# Side-chain replacements in a minibinder against SinR

The target is the HTH-type transcriptional regulator SinR.

Target sequence: MEINEAFGIRLRQLRKAKGWSLLELSVRSNVNHNYLCDLENGRRNPTLAILYRISSAFDITLSSLLLGIELIQ

Starting binder sequence: MSVDEAFEYFKRESKALSDEEVFEALEELKDLSPKEIERRLLRDYGFSKKDLLNLYFLLDIIAIEEGIEYSAENTKEIIERFIELKRERQ

The two are predicted to dock like this:
């Protein structure tokens, strides 16, 4: 599993736990909703700034946002 | 999302793992470091990477119910709470 695919799964999980649409996450994070769609589908490599804005929207740390993304080989 | 909804999510998204397999794995591994637990789940207990992400999501929801953010430092506490919740639901 690629790292961007893993992040996409994690992002969608967190969003669905809040009951948020992609548009609602977009408003809360100030990240374009097409960018978020690409992230959730593993099509884009997020910047550190984007990760920070997303973690802030969820009111969690960056560490929490990225839980499980680093896989053991 | 409620804890019960999170258990249902895990069951739906990680169909290859039975509740008993997950419970037994976590009972056996709970005293190990978080990285060693992850390694053993992937290598020895048939977890895929997706199954591991689904498990972390379930642990997040349990932690939220306890009023804390799930982290490496409280992994054992949250796993023990998972075990308690699972026993209550049998």
């Amino acid at each position: 599993m690629e790292i961007n695919e893993a992040f996409g799964i994690r992002l969608r999980q967190l969003r669905k736990a809040k009951g948020w649409s992609l548009l609602e996450l977009s408003v809360r994070s100030n990240v374009n909703h097409n960018y978020l769609c690409d992230l959730e589908n593993g099509r884009r490599n997020p910047t550190l700034a984007i990760l920070y804005r997303i973690s802030s929207a969820f009111d969690i740390t960056l560490s929490s946002l990225l839980l499980g993304i680093e896989l053991i080989q | 999302m409620s804890v019960d909804e999170a258990f249902e999510y895990f069951k739906r998204e990680s169909k290859a793992l039975s509740d008993e397999e997950v419970f037994e794995a976590l009972e056996e591994l709970k005293d190990l470091s978080p990285k060693e637990i992850e390694r053993r789940l992937l290598r020895d207990y048939g977890f895929s990477k997706k199954d591991l992400l689904n498990l972390y999501f379930l642990l997040d929801i349990i932690a939220i119910e306890e009023g804390i953010e799930y982290s490496a430092e409280n992994t054992k506490e949250i796993i023990e709470r998972f075990i308690e919740l699972k026993r209550e639901r049998q």

All structures and effects on binding described here are predicted by computation, and none has been measured.

## E38G

With E38G, in helix 3 of the binder, the modelled interface improves. The glutamate lies against target I72, whereas glycine has no lasting contact. Binder L52 now reaches I72, and binder P34 meets target L71. Removing a charged side chain may let nonpolar groups settle onto this hydrophobic patch. The mutant becomes the parent sequence.

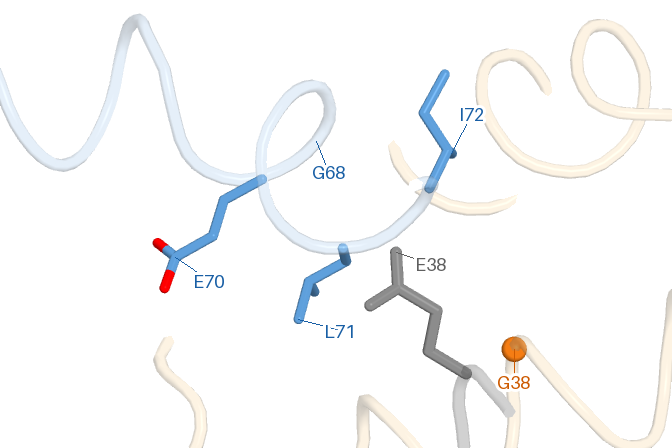
E38G near target G68, E70, L71 and I72, with the old side chain in gray, the new one in orange and target residues in blue. Dashes in these pictures mark polar contacts in a single prediction; the text goes by what most predictions agree on, which may be fewer bonds.

## Y9F and Y56F

Together, Y9F in helix 1 and Y56F in helix 4 are computed to be unfavorable. Each replacement removes a hydroxyl group. Binder position 9 loses its hydrogen bond to target Q13 and most of its contact there, while the ring at 56 keeps target G68 and L71 but loses I72. Either loss could be responsible, and the parent sequence is kept.

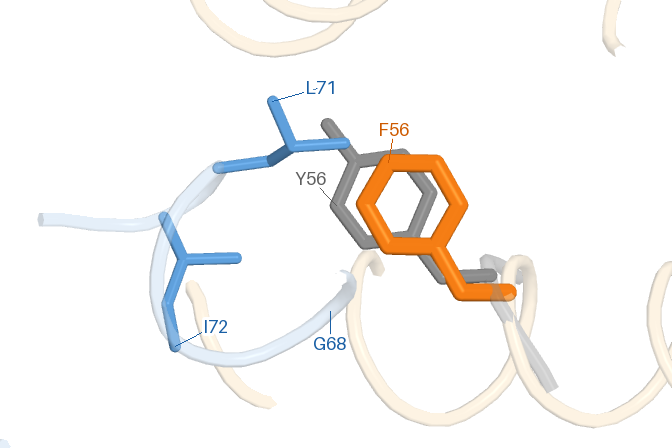
Y56F beside target G68, L71 and I72.

## Y56L and I68V

When Y56L is combined with the loop replacement I68V, predicted affinity rises. The smaller leucine rests on target L67 instead of G68, L71 and I72, and binder position 68 has no steady contact in either form. Binder K49 gains packing against target I72 and a hydrogen bond to its backbone. This may offset the loss of binder Y9's hydrogen bond to target Q13 and of binder P34's contact with target L71. Both replacements are carried forward.

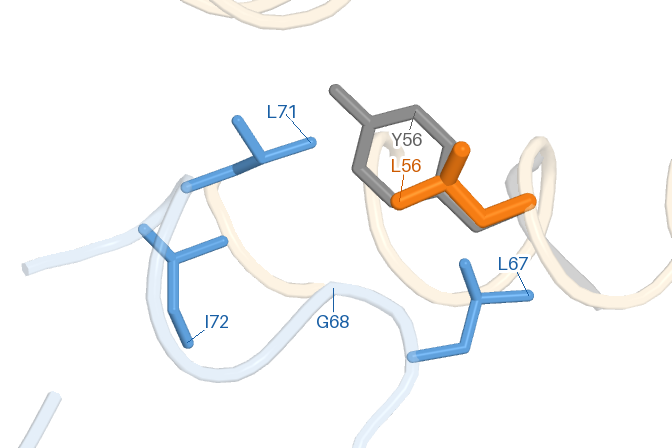
Y56L with target L67, G68, L71 and I72.

## L52V

L52V, in helix 4, reduces predicted binding. Leucine and valine both sit against target I72, so the contacts do not explain the difference. The parent sequence retains leucine.

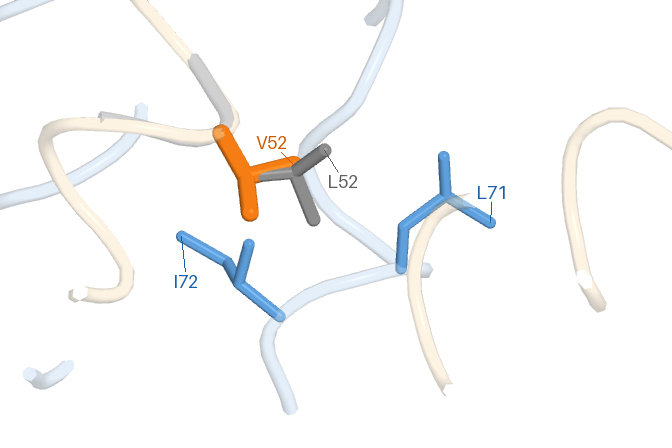
L52V next to target L71 and I72.

## K35E and I61A

The mutant carrying K35E in helix 3 and I61A in helix 4 has much lower predicted affinity. Binder K35 lies along target L71, presumably using its hydrocarbon stem, whereas the shorter glutamate only grazes it. Alanine loses the faint contact of I61 with target A17. The binder shifts, and its M1 loses a backbone hydrogen bond to A17. The two effects cannot be separated, and neither replacement is kept.

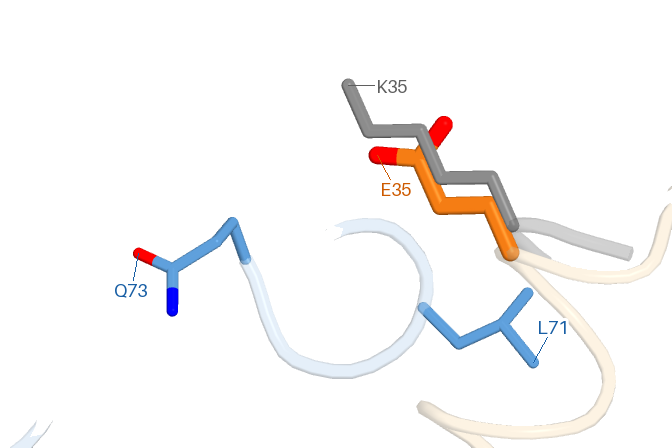
K35E near target L71 and Q73.

## L53F

L53F, in helix 4, is predicted to be severely damaging. The leucine nestles among target M1, A6, I9, G68 and I72, but with phenylalanine the binder cannot be placed reliably. Since both residues are hydrophobic, the likely difficulty is the size and shape of the rigid ring. Leucine stays.

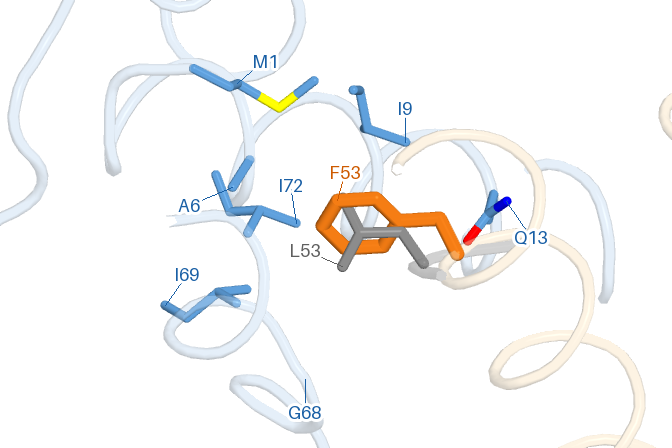
L53F among target M1, A6, I9, Q13, G68, I69 and I72.

## K50V and F57N

With K50V and F57N, both in helix 4, the modelled interface deteriorates sharply. In the parent sequence, K50 brushes target M1 and I9, and F57 covers target Q13 and A17. The mutant yields no dependable bound arrangement. A small polar amide may be a poor substitute for the aromatic surface, but the loss of lysine could matter as much. Both replacements are dropped.

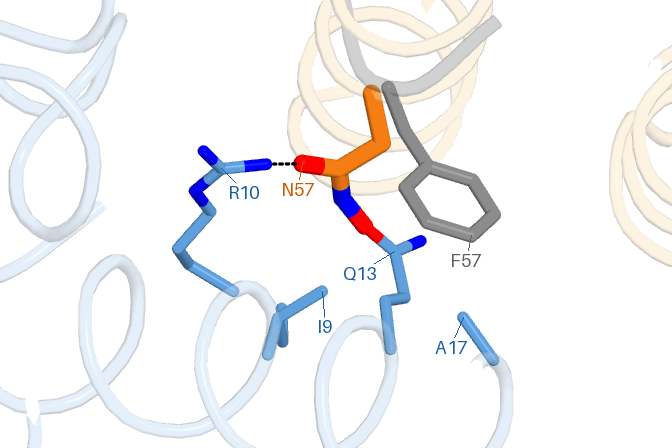
F57N facing target I9, R10, Q13 and A17.

## V68I and T75F

Pairing V68I with T75F, in helix 5, is predicted to be advantageous. Binder position 68 regains its starting isoleucine and still has no steady partner. Threonine at 75 has none either, but phenylalanine reaches target L67 and L71, plausibly shielding both leucines from water, although its contribution is not isolated.

Binder P34 regains target L71, and binder L56 picks up target G68 and L71. The hydrogen bond from binder K49 to target I72 disappears, as does the contact of binder D60 with target L67. Both replacements enter the parent sequence.

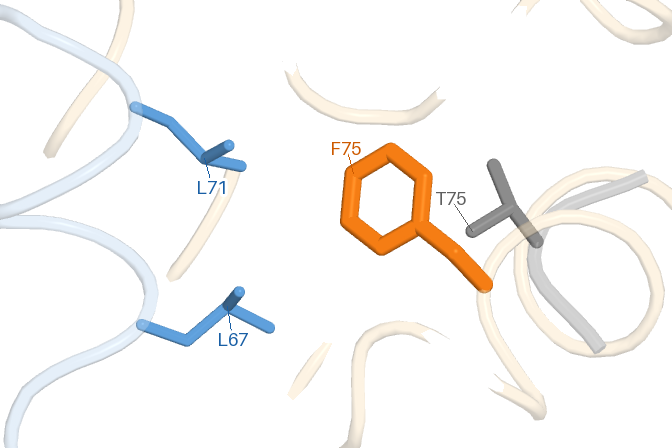
T75F with target L67 and L71.

## N54L and E77N

N54L in helix 4, together with E77N in helix 5, makes predicted affinity fall steeply. The amide of binder N54 hydrogen-bonds to target Q13, which leucine cannot do and scarcely reaches. Binder K49 also loses target I72, and binder L53 loses target G68. Position 77 has no steady contact before or after, so the missing bond is the more visible explanation, though an effect on the binder's fold remains possible. The parent sequence stands.

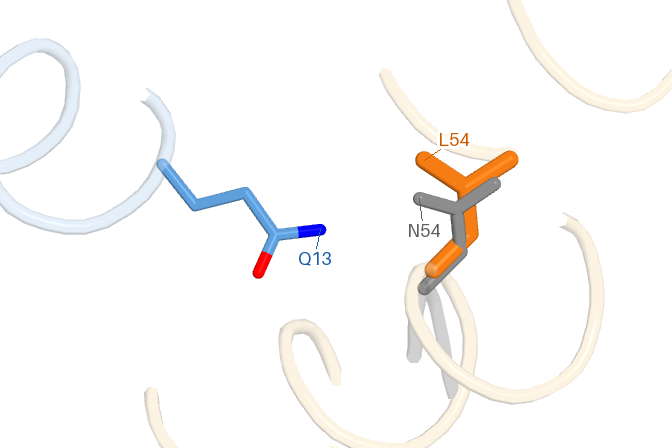
N54L opposite target Q13.

## L52T and L56Y

The helix 4 replacements L52T and L56Y are jointly computed to be favorable. Threonine preserves the contact with target I72, and the restored tyrosine spans target G68, L71 and I72, where leucine reaches only the first two. Binder L42 also meets I72, while binder L53 loses G68.

Fuller enclosure of target I72 may account for the gain. Because the opposite replacement, Y56L, also belongs to a favorable pair, the preference at 56 may depend on its surroundings. This mutant is the new parent sequence.

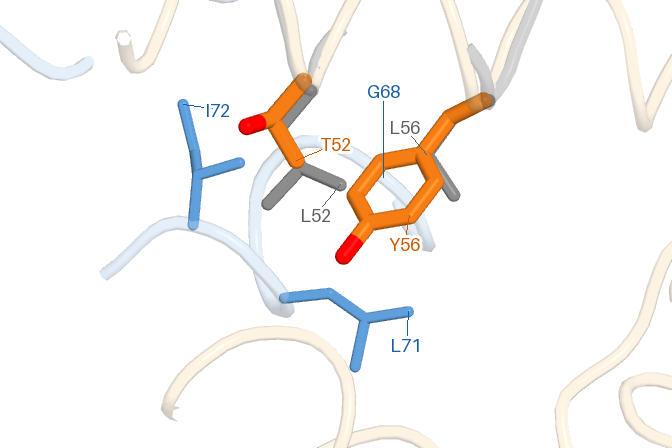
L56Y and L52T beside target G68, L71 and I72.

## L53D

After L53D, predicted binding is greatly reduced. Leucine contacts target A6, I9 and I72, whereas aspartate lies against target Q73 and hydrogen-bonds to its backbone. The binder moves, bringing its K49 and T52 to Q73 and separating its Y9 from target Q13. The cost of burying a carboxylate among nonpolar residues probably drives this rearrangement. The replacement is not kept.

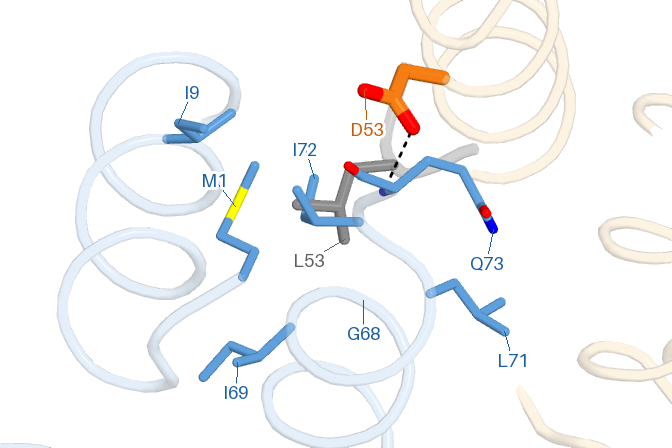
L53D with target M1, I9, G68, I69, L71, I72 and Q73.

## L53F and D60N

Combining L53F with D60N, further along helix 4, is computed to be strongly unfavorable. Here the ring keeps target A6, I9 and I72 and adds R10 and I69, but binder P34 and L42 lose target L71 and I72, respectively. Neutral asparagine gives up the salt bridge from D60 to target R10 and only skims target L14. Both the added bulk and the missing charge may contribute, and the parent sequence is unchanged.

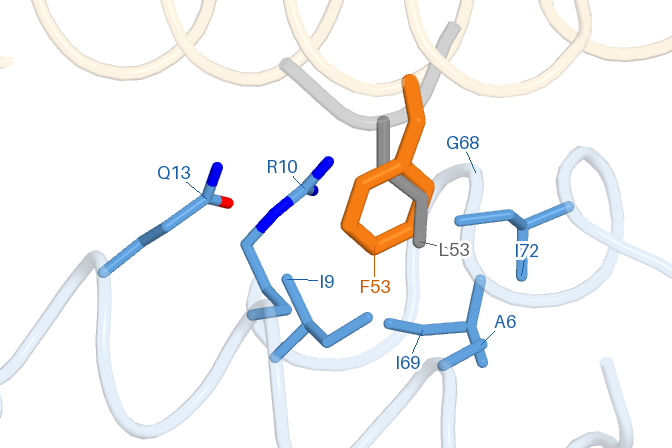
L53F surrounded by target A6, I9, R10, Q13, G68, I69 and I72.

## G38A and E69P

In the mutant with G38A and the loop replacement E69P, the modelled interface deteriorates markedly. Alanine makes fuller contact with target L71 than glycine does, and proline loses the glutamate's marginal contact with target T61. Despite some new contacts elsewhere, binder P34 leaves target L71 and binder Y56 leaves target G68 and I72. The methyl group may crowd this patch, or proline may strain the loop. Neither is retained.

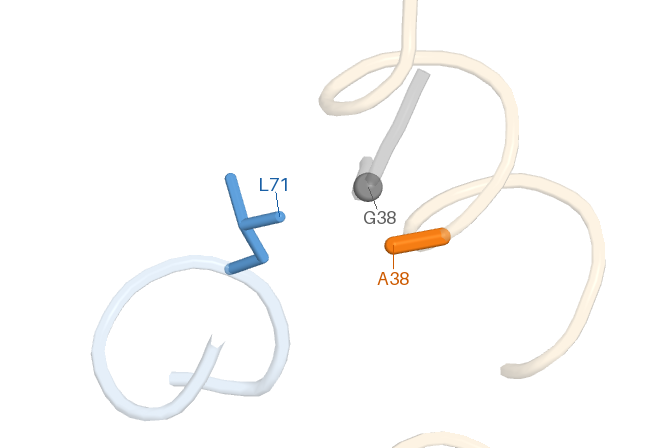
G38A next to target L71.

## N54S and F75E

N54S with F75E is predicted to be highly damaging. Serine, perhaps too short, does not reproduce the asparagine's hydrogen bond to target Q13, although binder Y9 forms one. Glutamate loses the ring's contacts with target L67 and L71, a surface that offers nothing to a charge. Binder Y56 and Y70 also lose target I72 and S64, respectively. Either replacement could dominate, and both are set aside.

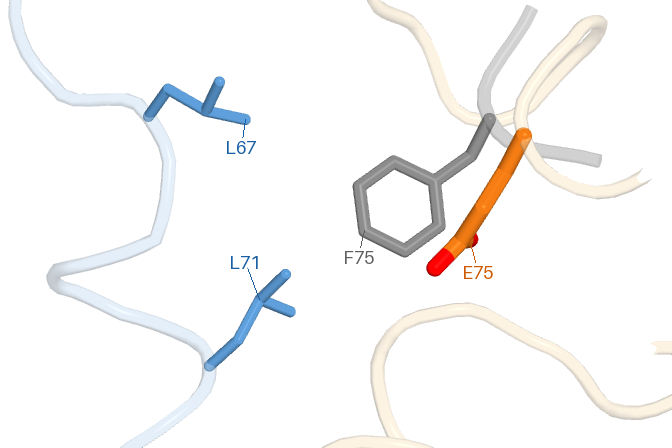
F75E near target L67 and L71.

## P34R and K50R

When P34R in helix 3 accompanies K50R, predicted affinity falls a long way. Binder R34 trades the proline's contact with target L71 for one with L67 and a salt bridge to target E70, while binder R50 leans on target I9. The binder shifts, and its L42, K49 and T52 all release target I72. The new interactions apparently fail to repay that loss, so the parent sequence is kept.

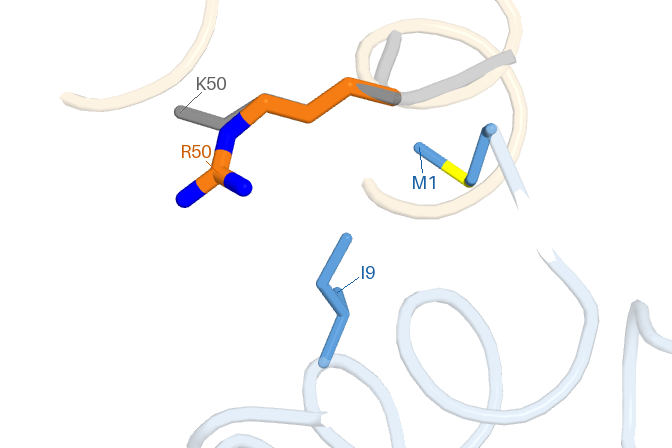
K50R beside target M1 and I9.

## K50V

K50V alone is computed to be very unfavorable. Valine, like lysine, makes only glancing contact with target M1 and I9, so the local contacts do not explain the result. The effect may be indirect, since binder Y9 loses target Q13 and binder K49 and Y56 lose target I72. The earlier outcome of K50V with F57N therefore cannot be assigned simply to F57N. Lysine stays.

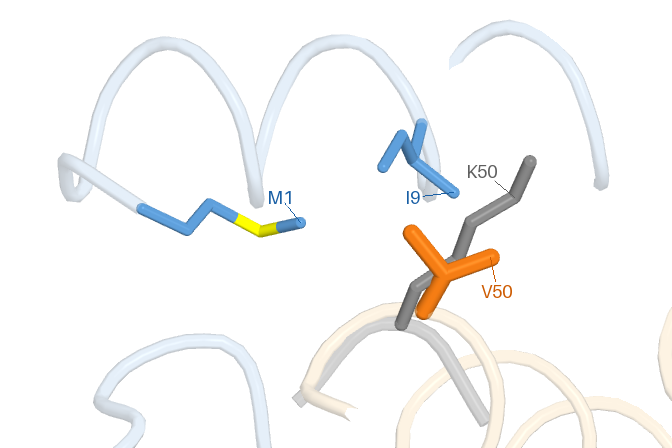
K50V with target M1 and I9.

## Y9H and L53F

With Y9H and L53F together, predicted binding is much reduced. Histidine loses the tyrosine's contact with target Q13. Phenylalanine again adds target R10 and I69 to the leucine's partners, while binder L42 and Y56 part from target I72. The pattern suggests that the ring displaces other packing, though Y9H may share the cost. Neither replacement is carried forward.

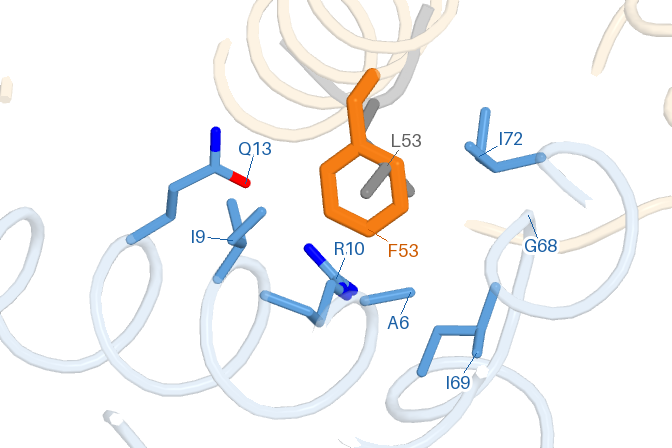
L53F amid target A6, I9, R10, Q13, G68, I69 and I72.

## The final sequence and the target's preferences

The best design overall differs from the start by E38G, L52T and T75F. Its predicted binding is greatly improved, and its interface is modelled with confidence.

Final binder sequence: MSVDEAFEYFKRESKALSDEEVFEALEELKDLSPKEIGRRLLRDYGFSKKDTLNLYFLLDIIAIEEGIEYSAENFKEIIERFIELKRERQ

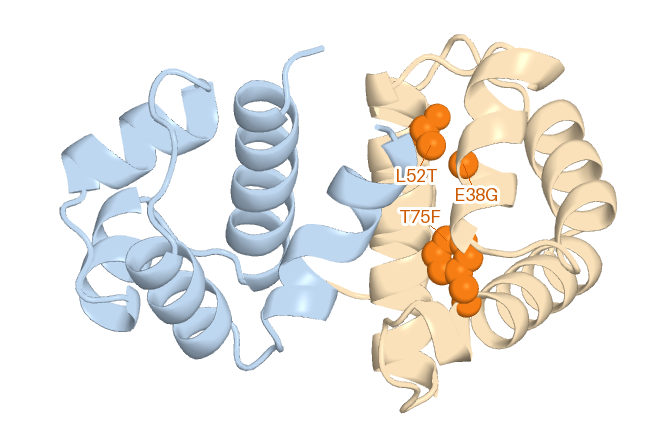
The final complex, with the target in pale blue, the binder in pale orange and side chains that differ from the start as orange spheres.

The predictions favor an interface built around binder helix 4, with leucine at 53 fitted against target A6, I9 and I72. The adjoining hydrophobic surface of target L67, G68, L71 and I72 is best covered by binder P34, L42, T52 and the rings of Y56 and F75, with glycine at 38 apparently leaving room. The support for T52, Y56 and F75 comes only from paired replacements.

Around this core, the favored binder offers the amide of N54 to target Q13 and the carboxylate of D60 to target R10, and pairs its K35 with target E70. Its aromatic Y9 and F57 lie against Q13, its F57 and M1 meet target A17, and its K49 spans target M1 and I72. Lysine is preferred to valine at 50 despite making little contact.

The predictions disfavor an aromatic ring or a negative charge at binder position 53, and valine at 50 or 52. With less certainty, because the evidence is from pairs, they also disfavor removing the amide at 54, the charge at 60 or the ring at 75. Added contacts are generally a poor exchange when they come with a shifted binder or looser packing around target I72.